Reading a nanobody interface with the signal peptidase TraF

This site on TraF, a conjugative transfer signal peptidase from Succinivibrio, mixes greasy and charged chemistry at close quarters. A helical stretch and a loop each present an isoleucine among polar neighbours, so a binder has to cover hydrophobic surface while leaving the nearby charges and amides with a partner or with water.

The target sequence is: MKTLLLTLLFLFLSATSYYLDIWFNITPSIPQGIYRLSKNENEIKNDSIILFCLNNKYAEIAKARKYISPGKCRKGLSPIGKHVIASYPDKVKINNNGIYINGKLVENTRPLPQDKEGRNLIHSELYKTLKQDEYIVASSKEDSFDSRYYGIIERKDIEGKLKEILVF

The starting binder, a 116-residue nanobody, is: QVQLVESGGGLVQPGGRLRLSCAASGFTSGPVFVQWYRQSPGTERELVAAIFSDGSLTDYGDSVKGRFTISRDNAKTTVYLEMNSLKPEDTATYYCSAIVSGTEYWGRGTQVTVSS

The two are predicted to dock like this:
Amino acid sequence: MKTLLLTLLFLFLSATSYYLDIWFNITPSIPQGIYRLSKNENEIKNDSIILFCLNNKYAEIAKARKYISPGKCRKGLSPIGKHVIASYPDKVKINNNGIYINGKLVENTRPLPQDKEGRNLIHSELYKTLKQDEYIVASSKEDSFDSRYYGIIERKDIEGKLKEILVF
Amino acid sequence: QVQLVESGGGLVQPGGRLRLSCAASGFTSGPVFVQWYRQSPGTERELVAAIFSDGSLTDYGDSVKGRFTISRDNAKTTVYLEMNSLKPEDTATYYCSAIVSGTEYWGRGTQVTVSS
């Protein structure tokens, strides 16, 4: 009786979590915690946390060097969560000094020349005003694998916005 | 079967030029990202140049900027390193590396010697 009730409660909580698109994040790229995935496109703006697939040419590097774990994305990588730091109509410049948004350099976005294995990292070169379906992501960590390397994230590759439920 | 083959190395005088080639064979799809490294005995391996196969964005080591140029063949399986104004300190074994279908491959290297 008690074991059956606990099993039914676990299945109910699991089904509820799936229905509500609840995510657990233990990676250092965003605050660790419990998040809800929201697929409403009108909610994605600066400071949003998004869940997206890396599907551009940099995905091949990420896969070969294991920068991103295997997963369900089209290129065989797992989805990753990052903060949006620029969106339409921001003007973005990316070079070897880092990411500039509307003329201001974002702190700690300088691309590293090499990874920890001594393999070269090639950074994005970009100078444009973002379109409505274009986003730039980064974290404050100096070693973050983000838009300083792989550039623009397009809306079609975004699974949705992560909303905080409980941050540890 | 699947291989990266460097060629074009050799002995050259200071101020001379060489063209290295990195050819990919045995692959069903072309390389996505190609890079050149060099290493002299007793030193750490050093980035020379890198290129995406679509010809976009190139990168160069500080010691070779302005003298070396990386490029690719329009037929898409060969990447070149054009080395100009060669100096004795450019003497090294040059290695090609390529990422193809999510796997990184390395060549065996080609020797470049810059000496009188």
């Amino acid at each position: 009786m008690k074991t059956l009730l606990l099993t039914l409660l676990f299945l109910f909580l699991s089904a509820t979590s799936y229905y509500l698109d609840i995510w657990f994040n233990i990676t250092p790229s965003i605050p660790q915690g419990i998040y809800r995935l929201s697929k409403n496109e009108n909610e994605i703006k600066n400071d949003s946390i998004i869940l997206f697939c890396l599907n551009n040419k940099y995905a091949e590097i990420a896969k070969a060097r294991k920068y991103i774990s295997p997963g369900k994305c089209r290129k065989g990588l797992s989805p990753i969560g990052k903060h949006v730091i620029a969106s339409y109509p921001d003007k973005v410049k990316i070079n070897n000094n880092g990411i500039y948004i509307n003329g201001k350099l974002v702190e700690n976005t300088r691309p590293l020349p090499q990874d920890k294995e001594g393999r070269n990292l090639i950074h994005s070169e970009l100078y444009k005003t973002l379109k409505q379906d274009e986003y730039i992501v980064a974290s404050s960590k100096e070693d973050s694998f983000d838009s300083r390397y792989y550039g623009i994230i397009e809306r079609k590759d975004i699974e949705g916005k992560l909303k905080e439920i409980l941050v540890f | 079967q699947v291989q990266l083959v460097e060629s074009g190395g050799g002995l050259v005088q200071p101020g001379g030029r060489l063209r290295l080639s990195c050819a990919a064979s045995g692959f069903t799809s072309g390389p996505v990202f190609v890079q050149w490294y060099r290493q002299s005995p007793g030193t750490e391996r050093e980035l020379v140049a890198a290129i995406f196969s679509d010809g976009s964005l190139t990168d160069y080591g500080d010691s070779v900027k302005g003298r070396f140029t990386i490029s690719r063949d329009n037929a898409k399986t060969t990447v070149y390193l054009e080395m100009n104004s060669l100096k004795p300190e450019d003497t090294a074994t040059y290695y090609c590396s390529a990422i193809v279908s999510g796997t990184e491959y390395w060549g065996r290297g080609t020797q470049v010697t810059v000496s009188s």

All structures and outcomes here are computed predictions, judged at the interface, and none is measured. Numbering runs sequentially along each chain, without an antibody scheme.

At the outset, binder F33 and F52 each bridge target I61, on the helix, and target I122, on the loop. Binder I99 lies along the helix, while binder D54 and E104 form salt bridges with target K57 and R65, respectively. Each candidate makes one or more swaps in the parent sequence, meaning the best binder so far.

The first candidate, T103->D in CDR3, leaves predicted binding about the same. Threonine only grazes target A64, and aspartate does likewise, so the new charge appears to find no partner. The swap is not kept.

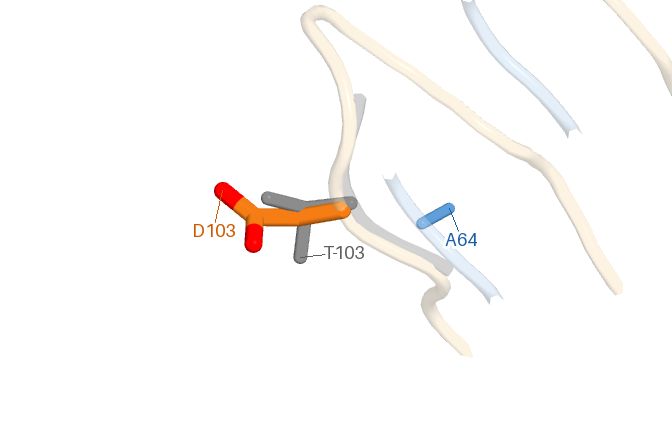
T103->D beside target A64, with the old side chain in gray, the new one in orange and the target in blue. Throughout, dashed lines are the polar contacts of just the one model drawn; the text follows the consensus of the predictions, so the two can differ.

I99->Y, also in CDR3, is predicted to weaken binding greatly. Isoleucine rests against target E60, I61 and A64, whereas the tyrosine variant cannot be placed on the target with confidence. A long ring may not fit where CDR3 hugs the helix, and I99 stays.

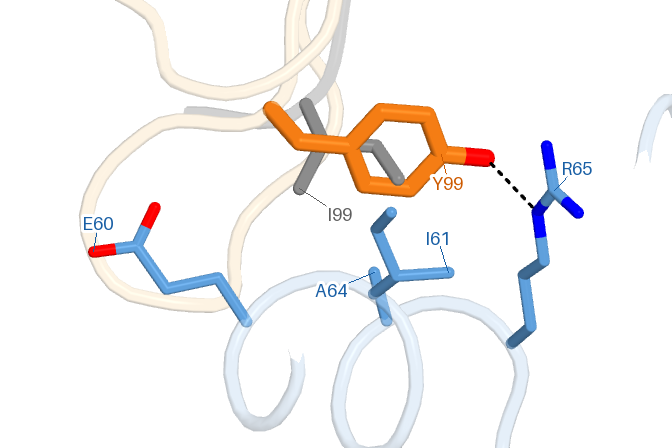
I99->Y with target E60, I61, A64 and R65.

With F52->S in CDR2, the modelled interaction gets much weaker. The phenyl ring spans target K57, Y58, I61 and I122, and with serine no reliable arrangement of the complex emerges. So small and polar a side chain probably cannot tie helix and loop together.

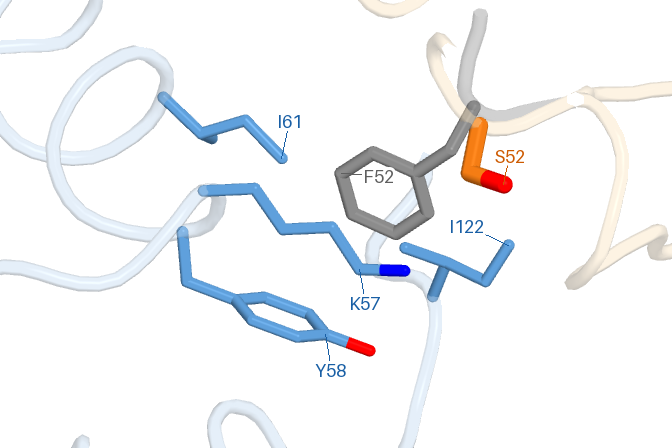
F52->S laid onto the parent's pose, with target K57, Y58, I61 and I122.

D59->A in CDR2 is predicted to impair binding. Alanine still touches target I122, as aspartate does, but that isoleucine gains contact with binder A50 and loses it with binder F52. Trimming one side chain seems to shift how the loop is seated, and the parent sequence keeps D59.

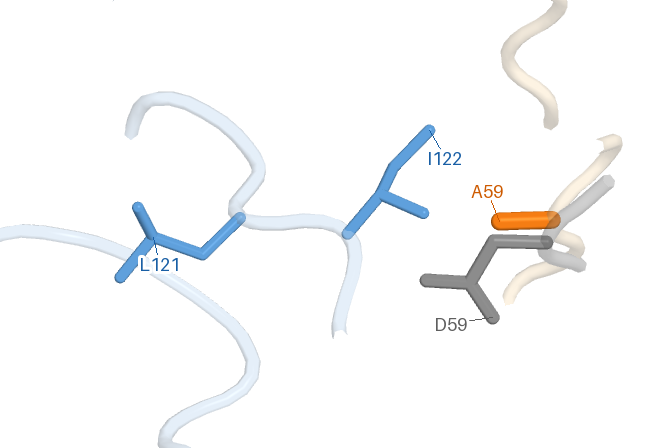
D59->A with target L121 and I122.

For F52->D, predicted binding is weaker. Aspartate forms a salt bridge with target K57, but the ring's broad packing disappears, along with the hydrogen bond from binder S56 to that lysine. The charge pair may explain why aspartate fares less badly than serine, yet it apparently cannot repay the lost hydrophobic burial. F52 stays.

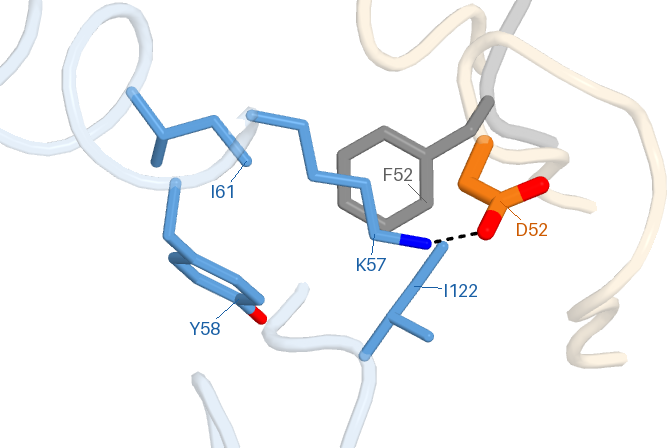
F52->D with target K57, Y58, I61 and I122.

F33->M in CDR1 is predicted to destabilize the complex and is set aside. Methionine reaches target I61 and I122 just as phenylalanine does, and binder V32 even gains contact with target K57. The contacts alone do not explain the loss, though a rigid ring may fill this space better than a flexible chain.

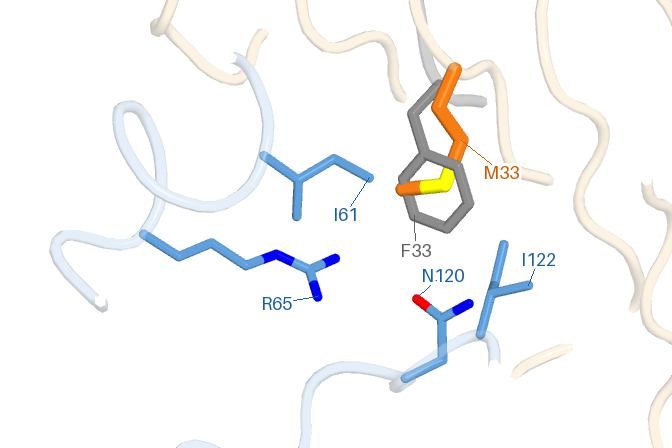
F33->M with target I61, R65, N120 and I122.

G30->R in CDR1 makes little difference to predicted binding. Neither residue holds a lasting contact with the target, which probably explains why so large a chemical change is tolerated. The parent sequence stands.

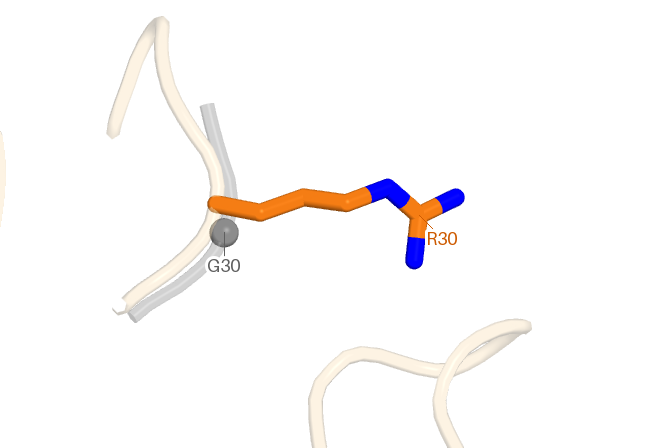
G30->R, with no target residue near enough to be drawn.

The pair Q35->F + D59->L is predicted to impair binding severely. In the parent sequence, Q35 in CDR1 hydrogen-bonds to target R65 and D59 lies against target I122, while the variant has no dependable placement. Greasy groups may suit these partly polar surroundings poorly, but the blame cannot be divided between the swaps. Both are dropped.

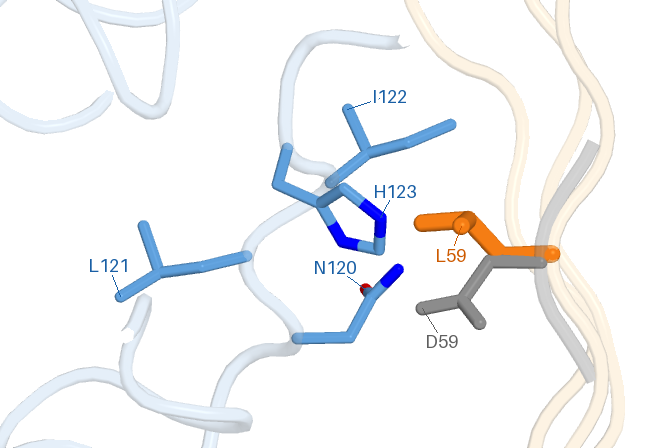
D59->L laid onto the parent's pose, with target N120, L121, I122 and H123.

After T103->S, the modelled interaction is essentially unchanged. Serine brushes target A64 as lightly as threonine does, suggesting that the methyl group contributes little. The starting design is still the parent sequence.

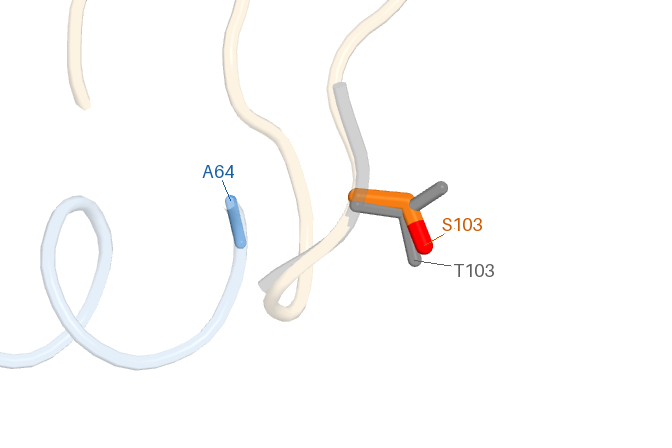
T103->S beside target A64.

A50->H in CDR2 is predicted to weaken binding. Alanine only skims target N120 and I122, whereas histidine presses against I122. More contact need not mean a better fit: the bulky, polar ring may crowd the loop or shed water without compensation. A50 stays.

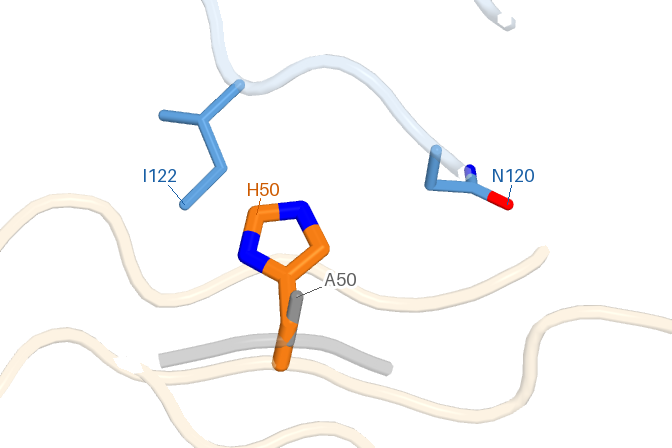
A50->H with target N120 and I122.

Together, L57->G + T103->K are predicted to improve binding. In CDR2, leucine lies against target I122 and E125, while glycine hardly reaches I122. Lysine keeps the faint contact with target A64, and binder E104 loses its salt bridge to target R65. These losses do not account for a gain. Removing bulk may let the target loop settle, but neither swap is tested alone. Both enter the parent sequence.

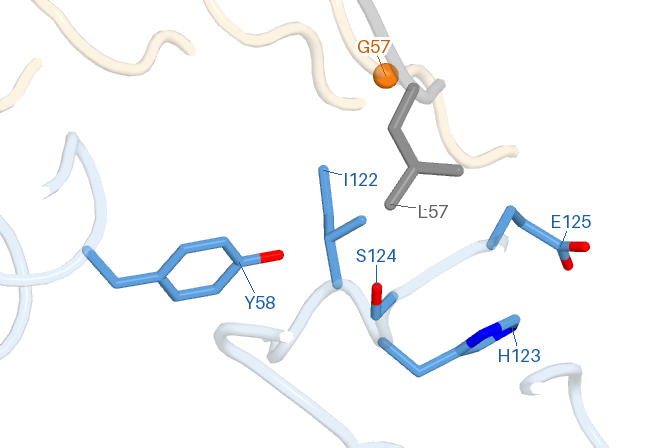
L57->G with target Y58, I122, H123, S124 and E125.

On that background, S53->T in CDR2 makes predicted binding stronger. Neither side chain engages the target steadily, yet binder A50 and D59 now both rest against target N120. The effect looks indirect, perhaps because branched threonine restricts the shape of CDR2. The swap is carried forward.

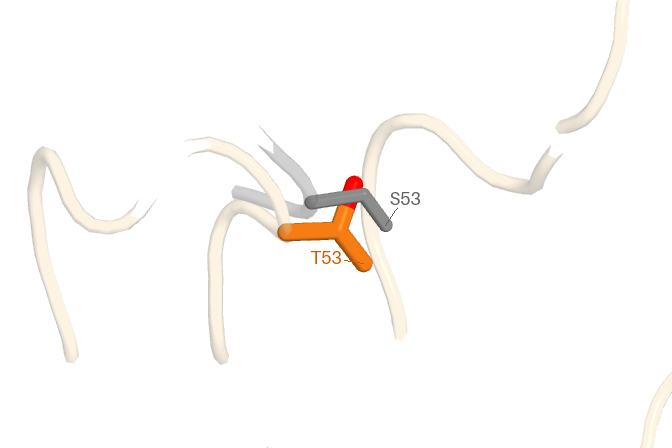
S53->T, with no target residue near enough to be drawn.

F33->Y is predicted to stabilize the complex. Tyrosine preserves the ring's contacts with target I61 and I122, adds target L121, and hydrogen-bonds to target N120 and the backbone of I122. Nearby, binder D59 trades its packing against target N120 for a hydrogen bond, binder A50 shifts from target N120 to I122, and binder E104 regains its salt bridge to target R65. The added hydroxyl plausibly satisfies the loop's polar groups at no cost in hydrophobic cover. Y33 joins the parent sequence.

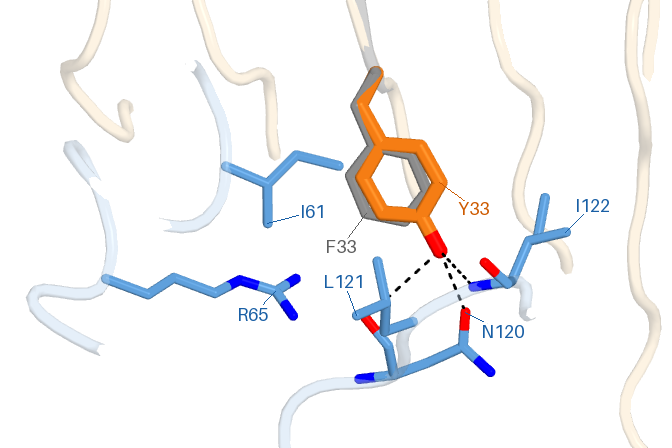
F33->Y with target I61, R65, N120, L121 and I122.

With V32->H + A50->L, predicted binding is far weaker. Histidine in CDR1 keeps valine's contact with target E60, and leucine keeps alanine's with target I122. Although binder S56 gains a backbone hydrogen bond to target K57, binder Y33 loses its hydrogen bonds to the loop and its contact with target L121. Crowding by leucine would fit the earlier histidine result at position 50, but H32 may contribute too. Neither swap is kept.

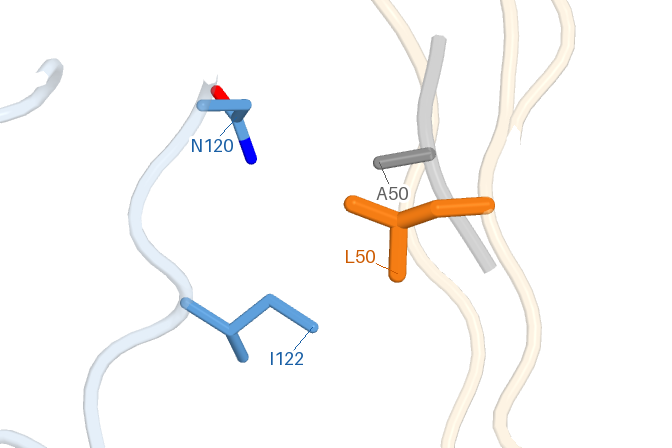
A50->L with target N120 and I122.

G57->W + T58->K in CDR2 is predicted to destabilize the complex markedly. Tryptophan turns glycine's light touch on target I122 into full contact and hydrogen-bonds to the backbone of target H123, while lysine gives up threonine's slight contact with I122. Meanwhile binder Y33 loses target L121 and its hydrogen bond to the I122 backbone, and binder A50 no longer packs against target I122. The large ring may displace the loop from better partners, though the lysine cannot be ruled out. The pair is discarded.

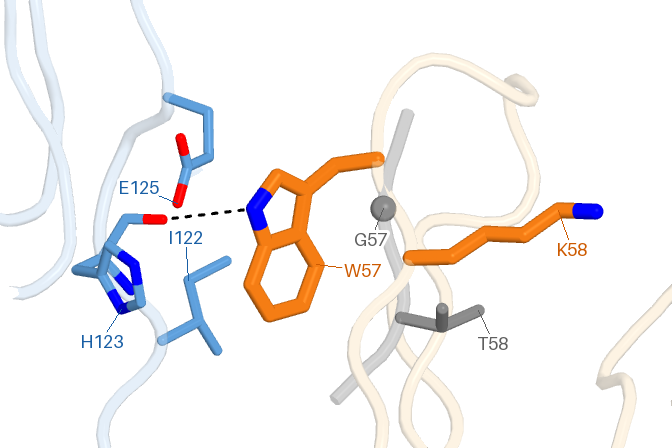
G57->W + T58->K with target I122, H123 and E125.

The best design overall carries F33->Y + S53->T + L57->G + T103->K. Its interface is modelled with confidence, and its predicted binding is far stronger than that of the start.

Its sequence is: QVQLVESGGGLVQPGGRLRLSCAASGFTSGPVYVQWYRQSPGTERELVAAIFTDGSGTDYGDSVKGRFTISRDNAKTTVYLEMNSLKPEDTATYYCSAIVSGKEYWGRGTQVTVSS

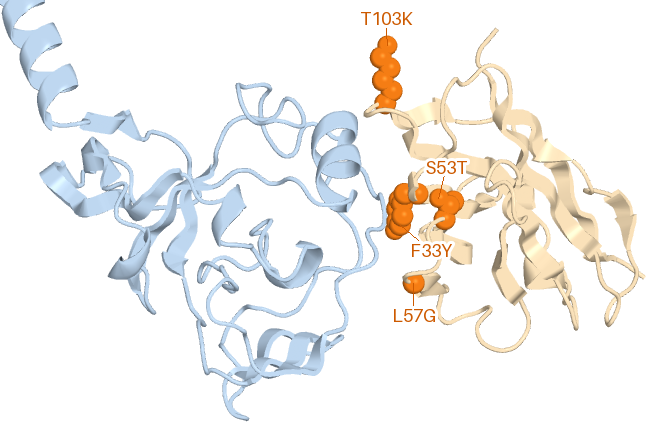
The whole final complex, with the target in pale blue, the binder in pale orange and the side chains that differ from the start as orange spheres.

Against this target, the predictions favor aromatic rings at binder positions 33 and 52 that bridge target I61 and I122: phenylalanine at 52, and at 33 a tyrosine that also hydrogen-bonds to the loop. They favor a compact aliphatic side chain at binder 99 against the helix, and aspartate at binder 59 beside target N120. Polar contacts surround this core in the final model, though their individual worth is untested. Binder D54 and S56 meet target K57, binder E104 pairs with target R65 and R119, binder Y37 bonds to the backbone of target N120, and the backbone of binder G102 bonds to target E60 and A64.

Elsewhere on the binder, the predictions favor threonine at 53, a small residue at 50 and, on the evidence of paired swaps only, glycine at 57. Positions 30 and 103 appear tolerant. They disfavor removing either central ring, putting tyrosine at 99, making 35 and 59 hydrophobic together, and adding bulk near the target loop that costs binder Y33 its hydrogen bonds.